Single-residue variants of a minibinder against a chemoreceptor zinc-binding domain protein

A phenylalanine, set among leucines with charged residues nearby, marked the binding site on the target, a chemoreceptor zinc-binding domain-containing protein from Pseudomonadota. All structures and outcomes below came from computation, not from experiment.

Target sequence: MKRIDIDSAIRLHTQWRRQFLNAFAGGAYADMPLSEHRGCTLGKMLNDAQGTYVASPEYKELVAIHDRFHALANDIVDLSNNGLGDSADLLLPELNEASHQLVGHLDKLREQR

Starting binder, 63 residues: LYMNEDQRELLQILINRSLGELRRAIRAGSDVDIARVLRMFPRYLDRFFEVVRERNERDAAAQ

The two are predicted to dock like this:
Amino acid sequence: MKRIDIDSAIRLHTQWRRQFLNAFAGGAYADMPLSEHRGCTLGKMLNDAQGTYVASPEYKELVAIHDRFHALANDIVDLSNNGLGDSADLLLPELNEASHQLVGHLDKLREQR
Amino acid sequence: LYMNEDQRELLQILINRSLGELRRAIRAGSDVDIARVLRMFPRYLDRFFEVVRERNERDAAAQ
Repeated sequence: MKRIDIDSAIRLHTQWRRQFLNAFAGGAYADMPLSEHRGCTLGKMLNDAQGTYVASPEYKELVAIHDRFHALANDIVDLSNNGLGDSADLLLPELNEASHQLVGHLDKLREQR
Repeated sequence: LYMNEDQRELLQILINRSLGELRRAIRAGSDVDIARVLRMFPRYLDRFFEVVRERNERDAAAQ
């Protein structure tokens, strides 16, 4: 019977996005704990609420975009750590769009009640 | 062409970072770094606008 705290999820994600973009602007990516699938706070919220939203297409899209977001973030950090920062930087537009879609899906899920 | 607020913010950051890198390379007298920045910045922009176009195409199809 767990529901997602949508406002908290949006605040946590928005804070993460700001921190990640600031790291890019400063020339160094950080190891972000939020980049781990299912180990981040939003990942835990999604996993705990799975039974509540089993029939929700919006929940399925939210899980998919959350997984894509983490894959992109992990790719950027891995490329940067292996001296391929130029390749990592080319992934930023996709990460930024995945982040935008994640917030949009959270908004849609809030509307479902 | 339509960009959302998050895309406009990233564009500003991409421009500002590339300009900063270029200014530092010029001050350091590094022709290698100047060439790298001038080669890579157009590619960052190309990728950025490709993502913008893909979003616009999805939004148009959803109408």

The binder's first helix lay against that phenylalanine, F24, and against target L21, L92 and P93. Its second helix ran along the target's acidic D86, D89, E94 and E97. Each trial made one edit to the binder and was compared with the running best, initially the starting design.

Trial 1. R47K replaced a second-helix arginine that lay against target L90 and formed a salt bridge with E94. Against the target, the variant was predicted to perform far worse than the running best. No reliable bound arrangement emerged, so the cause could not be traced to particular contacts.

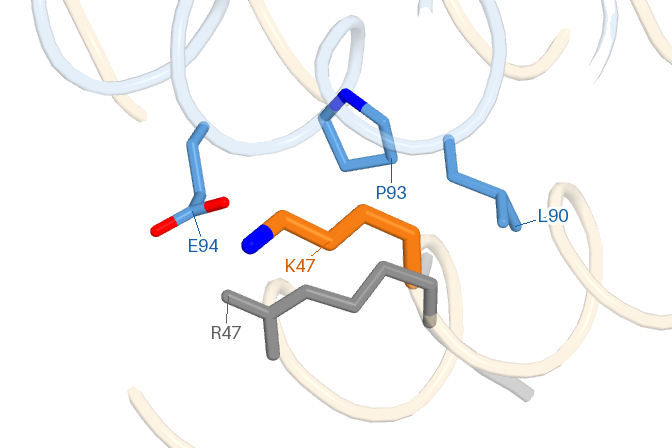
R47K overlaid on the earlier pose near target L90, P93 and E94, with the old side chain gray, the new one orange and target residues blue. Dashes in these pictures mark polar contacts in a single prediction; the text follows the consensus of the predictions, so the two can differ.

Trial 2. E9A removed a first-helix glutamate that paired with target R17. With this edit, predicted affinity decreased sharply. The binder could not be placed with confidence; the starting interface may have depended on a polar partner for that arginine.

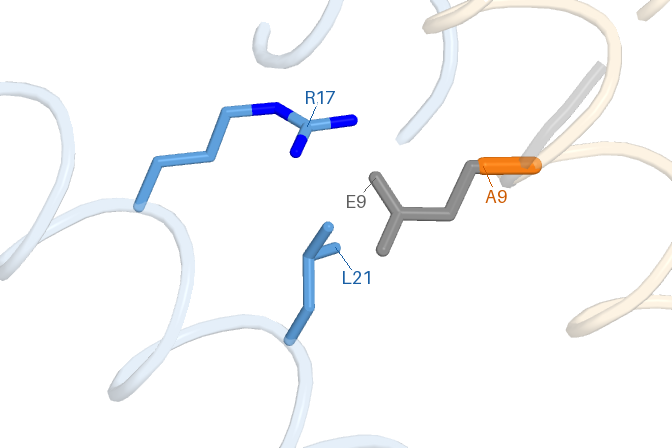
E9A overlaid on the earlier pose, with target R17 and L21.

Trial 3. L10V shortened a first-helix leucine resting on target L92, P93 and N96. The edit amounted to a large downgrade in modelled binding. The binder's position was again uncertain, perhaps because this interface could not spare the hydrophobic contact.

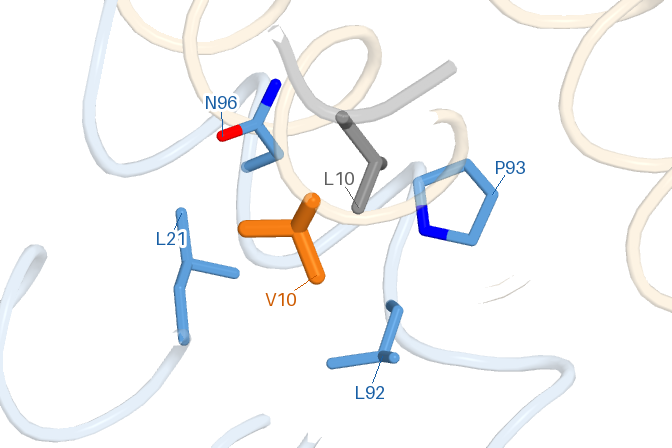
L10V overlaid on the earlier pose, with target L21, L92, P93 and N96.

Trial 4. Y44K replaced a second-helix tyrosine that hydrogen-bonded to target D86 and touched D89 and L90. With Y44K, the modelled complex seemed far more tightly bound, and the edit was carried forward. The lysine contacted all three residues and formed salt bridges with both aspartates. This charge pairing probably outweighed the costs elsewhere: binder N4 and D6 lost contact with target H100, and binder E21 came near the like-charged target D86.

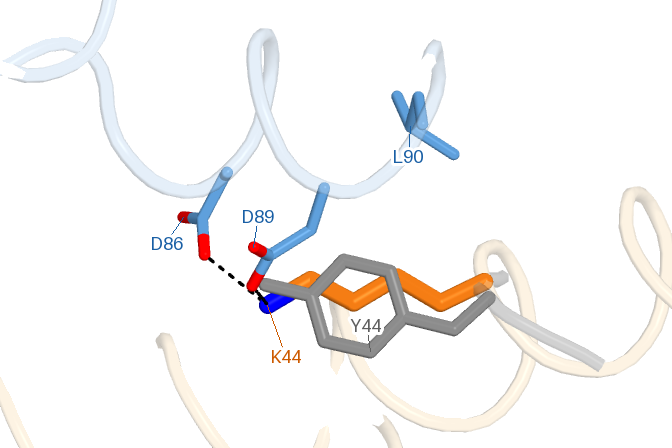
Y44K with target D86, D89 and L90.

Trial 5. M40I exchanged a second-helix methionine lying against target D86. The variant was predicted to perform worse than the running best. Isoleucine still touched D86, while binder I13 gained contact with target F24 and binder R17 lost contact with target A25. These small shifts did not clearly explain the decline.

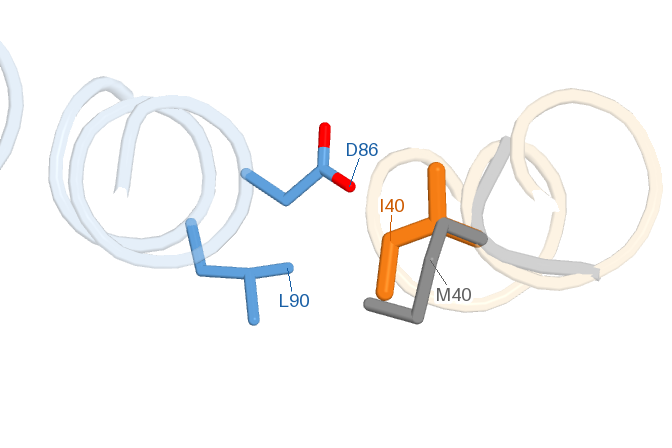
M40I with target D86 and L90.

Trial 6. R47K was tried again, now alongside K44, with the arginine still paired to target E94. Predicted affinity stayed about the same. Lysine preserved the salt bridge and lay against target L90. The contrast with trial 1 suggested that binder K44 had made the interface more tolerant.

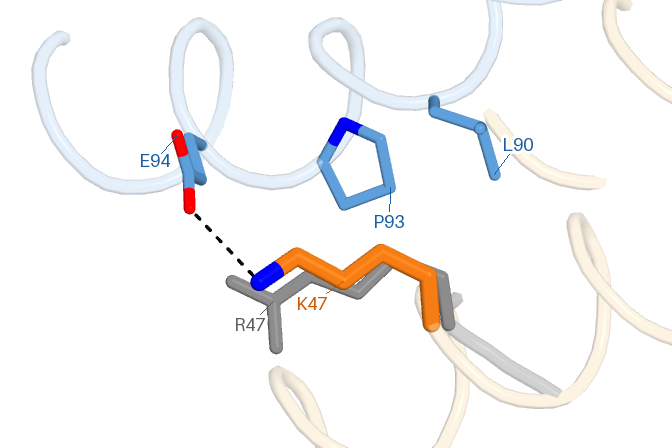
R47K with target L90, P93 and E94.

Trial 7. R36L replaced a second-helix arginine that formed a salt bridge with target D86. This counted as a neutral edit for computed binding. Leucine only grazed D86, and binder L14 gained contact with target D89. The lost bridge was probably dispensable because binder K44 also paired with D86.

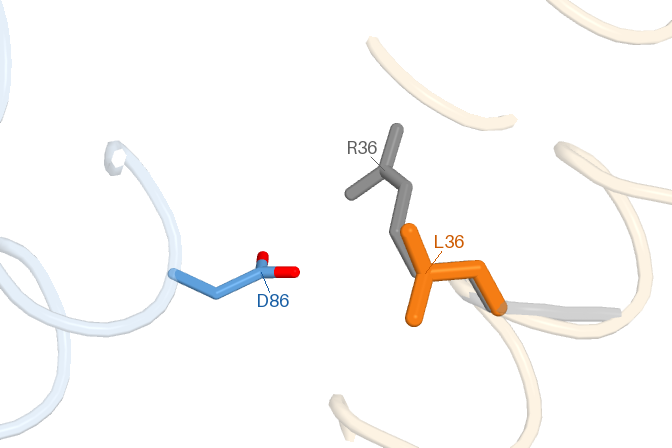
R36L with target D86.

Trial 8. Q7D placed an acid in the first helix, where glutamine now only brushed target N96 and E97. The modelled complex seemed just as tightly bound. Aspartate gained a hydrogen bond to N96, a benefit possibly offset by bringing negative charge near E97.

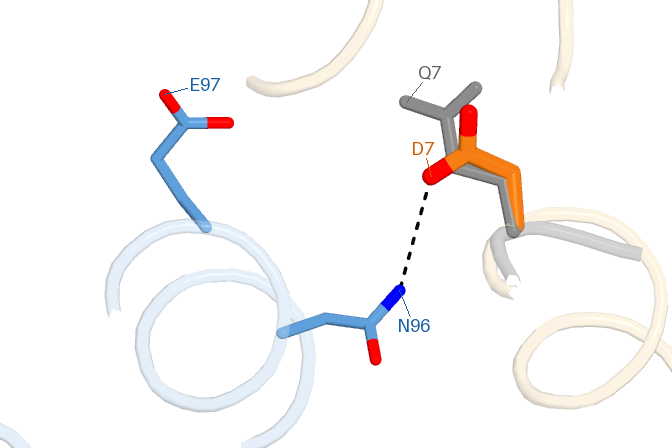
Q7D with target N96 and E97.

Trial 9. E9Q neutralized the glutamate, which in the running best bridged target R17 and R18. The variant was predicted to perform on par with that design. Glutamine made only glancing contact with target R17, implying that the salt bridges contributed little net benefit, as is common for solvent-exposed pairs.

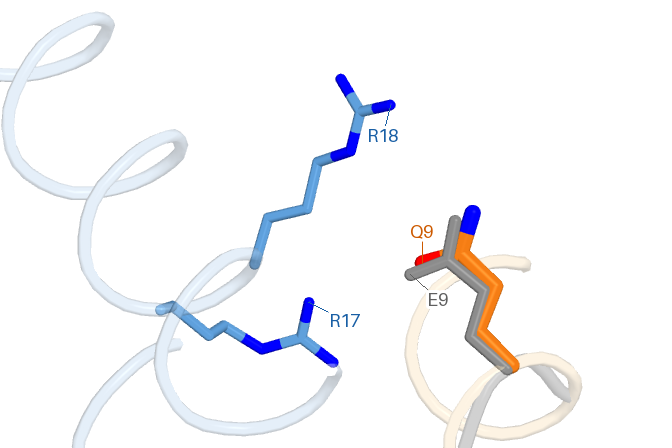
E9Q with target R17 and R18.

Trial 10. V51M lengthened a second-helix side chain that sat on target P93 and E97. Computed affinity held steady. Methionine touched the same residues, so its extra length apparently found nothing useful to cover.

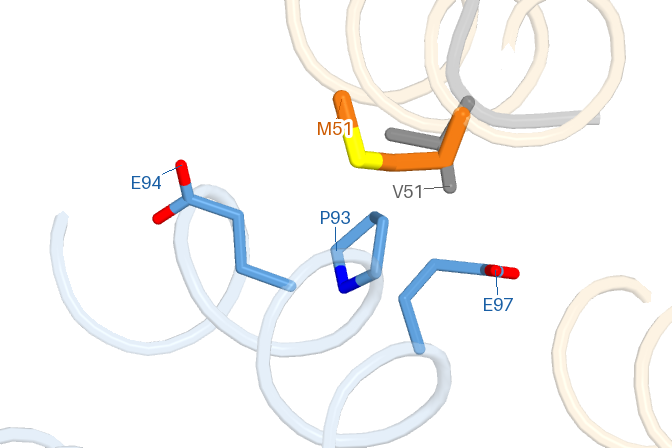
V51M with target P93, P93's neighbour E94, and E97.

Trial 11. L10V was repeated in the presence of K44, with the leucine still on target L92, P93 and N96. It was an upgrade to predicted binding and was carried forward. Valine kept L92 and N96 but gave up P93. Binder I13 gained contacts with target F24 and L92, and binder Q7 hydrogen-bonded to target E97, although binder R17 left target A25. Valine may have let the first helix settle more closely, a benefit seen only once K44 anchored the second.

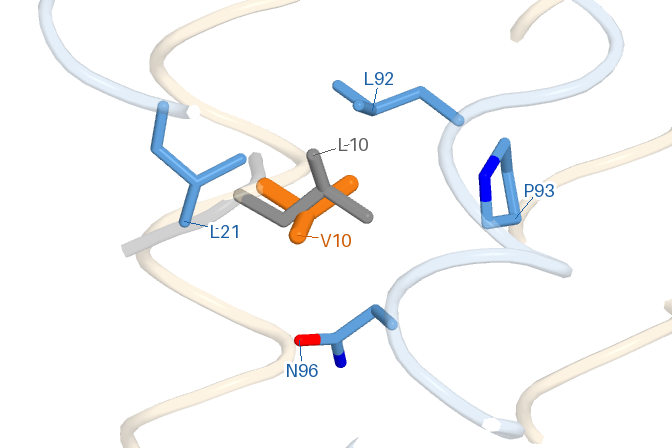
L10V with target L21, L92, P93 and N96.

Trial 12. E9W put a large aromatic group in place of the glutamate bridging target R17 and R18. The modelled complex seemed more loosely bound. Tryptophan lay against target R18, L21 and N22, but the salt bridges disappeared, as did the contacts of binder Q7 with target E97 and binder L14 with target L92. Since glutamine had been tolerated, bulk was a likelier cause than lost charge.

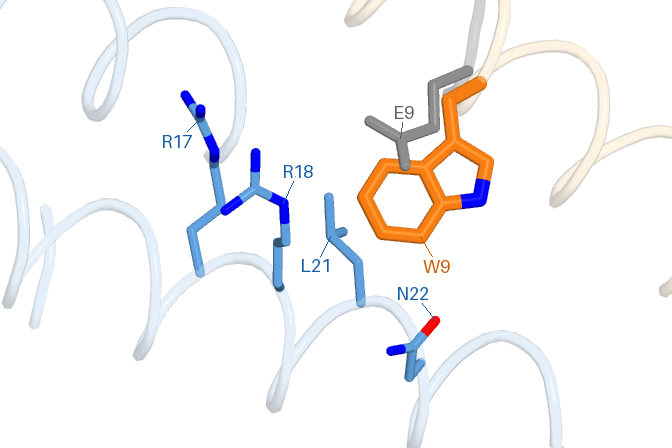
E9W with target R17, R18, L21 and N22.

Trial 13. I13W enlarged a first-helix isoleucine nestled among target L21, F24, A25 and L92. The variant was predicted to perform far worse than the running best. Tryptophan lost L21 and reached target D89, while binder Q7 and L14 lost the same contacts as in trial 12. The ring was probably too large for this hydrophobic patch and displaced the helix.

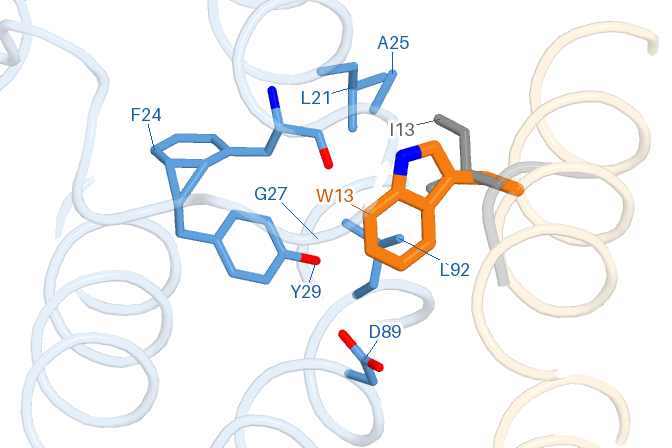
I13W with target L21, F24, A25, D89 and L92.

Trial 14. K44Q removed the charge from the lysine that bridged target D86 and D89 and touched L90. Predicted affinity fell steeply. Glutamine still touched D89 and L90 and hydrogen-bonded to the D86 backbone, but both salt bridges were gone, and binder D6 and Q7 lost their hydrogen bonds to the target. With tyrosine also ranking far below lysine, positive charge appeared to be what mattered here.

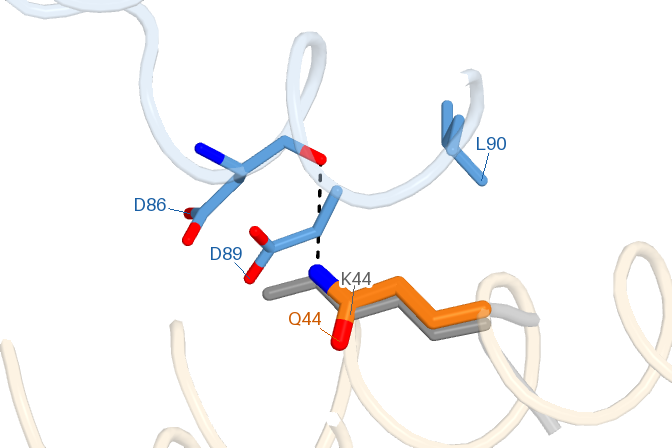
K44Q with target D86, D89 and L90.

Trial 15. E9Q was repeated with V10 in place, the glutamate again pairing with target R17 and R18. The edit was neutral for modelled binding. Glutamine hydrogen-bonded to target R17, suggesting that a polar side chain of similar size was sufficient.

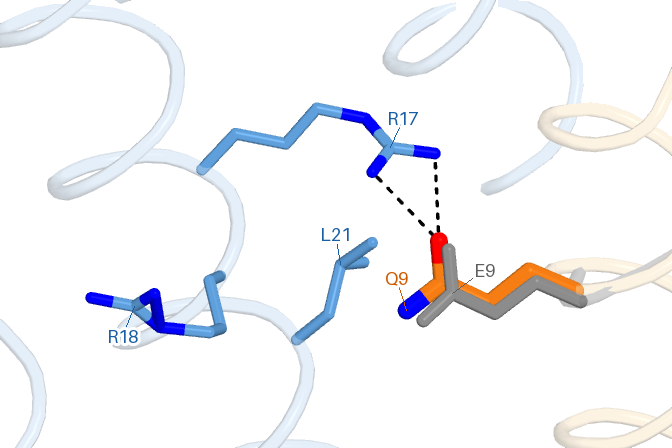
E9Q with target R17, R18 and L21.

Trial 16. R36K swapped the arginine paired with target D86 for another basic residue. The computed complex seemed just as tightly bound. Lysine retained the salt bridge, although the leucine result in trial 7 suggested that this position was simply permissive.

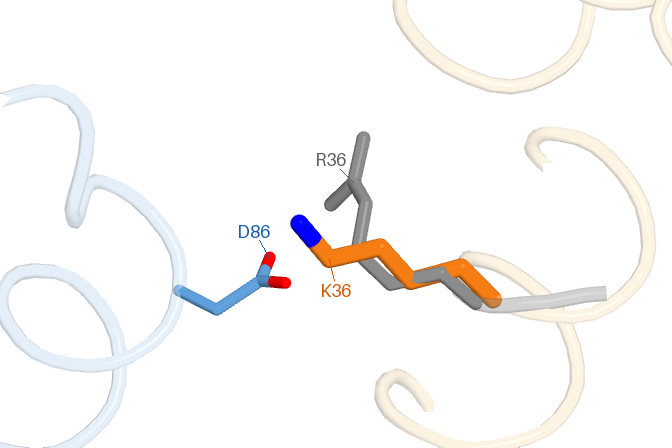
R36K with target D86.

Trial 17. V10I added one carbon to the valine touching target L92 and N96. The variant was predicted to perform on par with the running best. Isoleucine kept those contacts and also reached target L21 and P93. Because it matched valine while being the size of leucine, branching at the beta carbon may have mattered more than smallness.

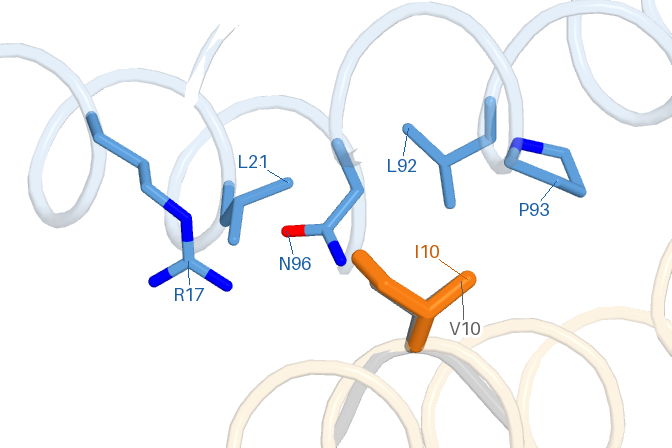
V10I with target R17, L21, L92, P93 and N96.

The best design of the series was L10V/Y44K, from trial 11. Its interface was modelled with confidence, and its predicted binding was far better than that of the starting design.

Final binder: LYMNEDQREVLQILINRSLGELRRAIRAGSDVDIARVLRMFPRKLDRFFEVVRERNERDAAAQ

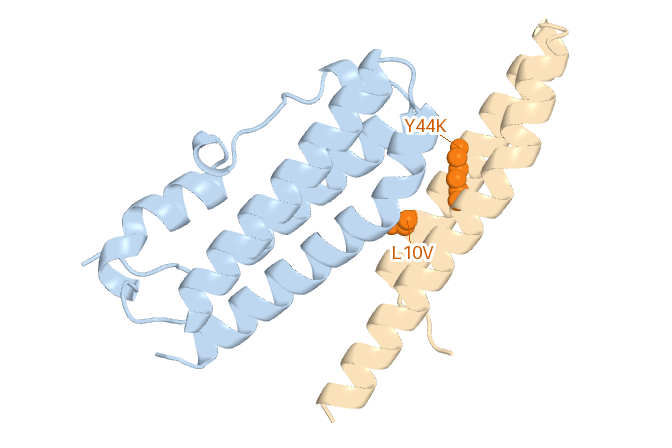
The final complex, with the target pale blue, the binder pale orange and the side chains changed by L10V/Y44K as orange spheres.

Overall, the predictions favored a binder that combined a charged anchor with compact hydrophobic packing. The anchor was lysine at binder position 44, paired with target D86 and D89. The packing came from isoleucine at binder position 13, against target L21, F24, A25 and L92, and, once the anchor was present, from valine or isoleucine at position 10. Methionine was preferred to isoleucine at position 40. Binder R17 (on target F24 and D89), F48 (on target P93), and R55 and R58 (on target E97) also lined the interface but were not varied.

In anchored designs, binder position 9 accepted glutamate or glutamine, position 47 accepted arginine or lysine, and positions 7, 36 and 51 tolerated the replacements tried. The predictions argued against an uncharged residue at 44, tryptophan at 9 or 13 and, at least without the anchor, alanine at 9. They also disfavored trimming positions 10 or 47 before the anchor was in place.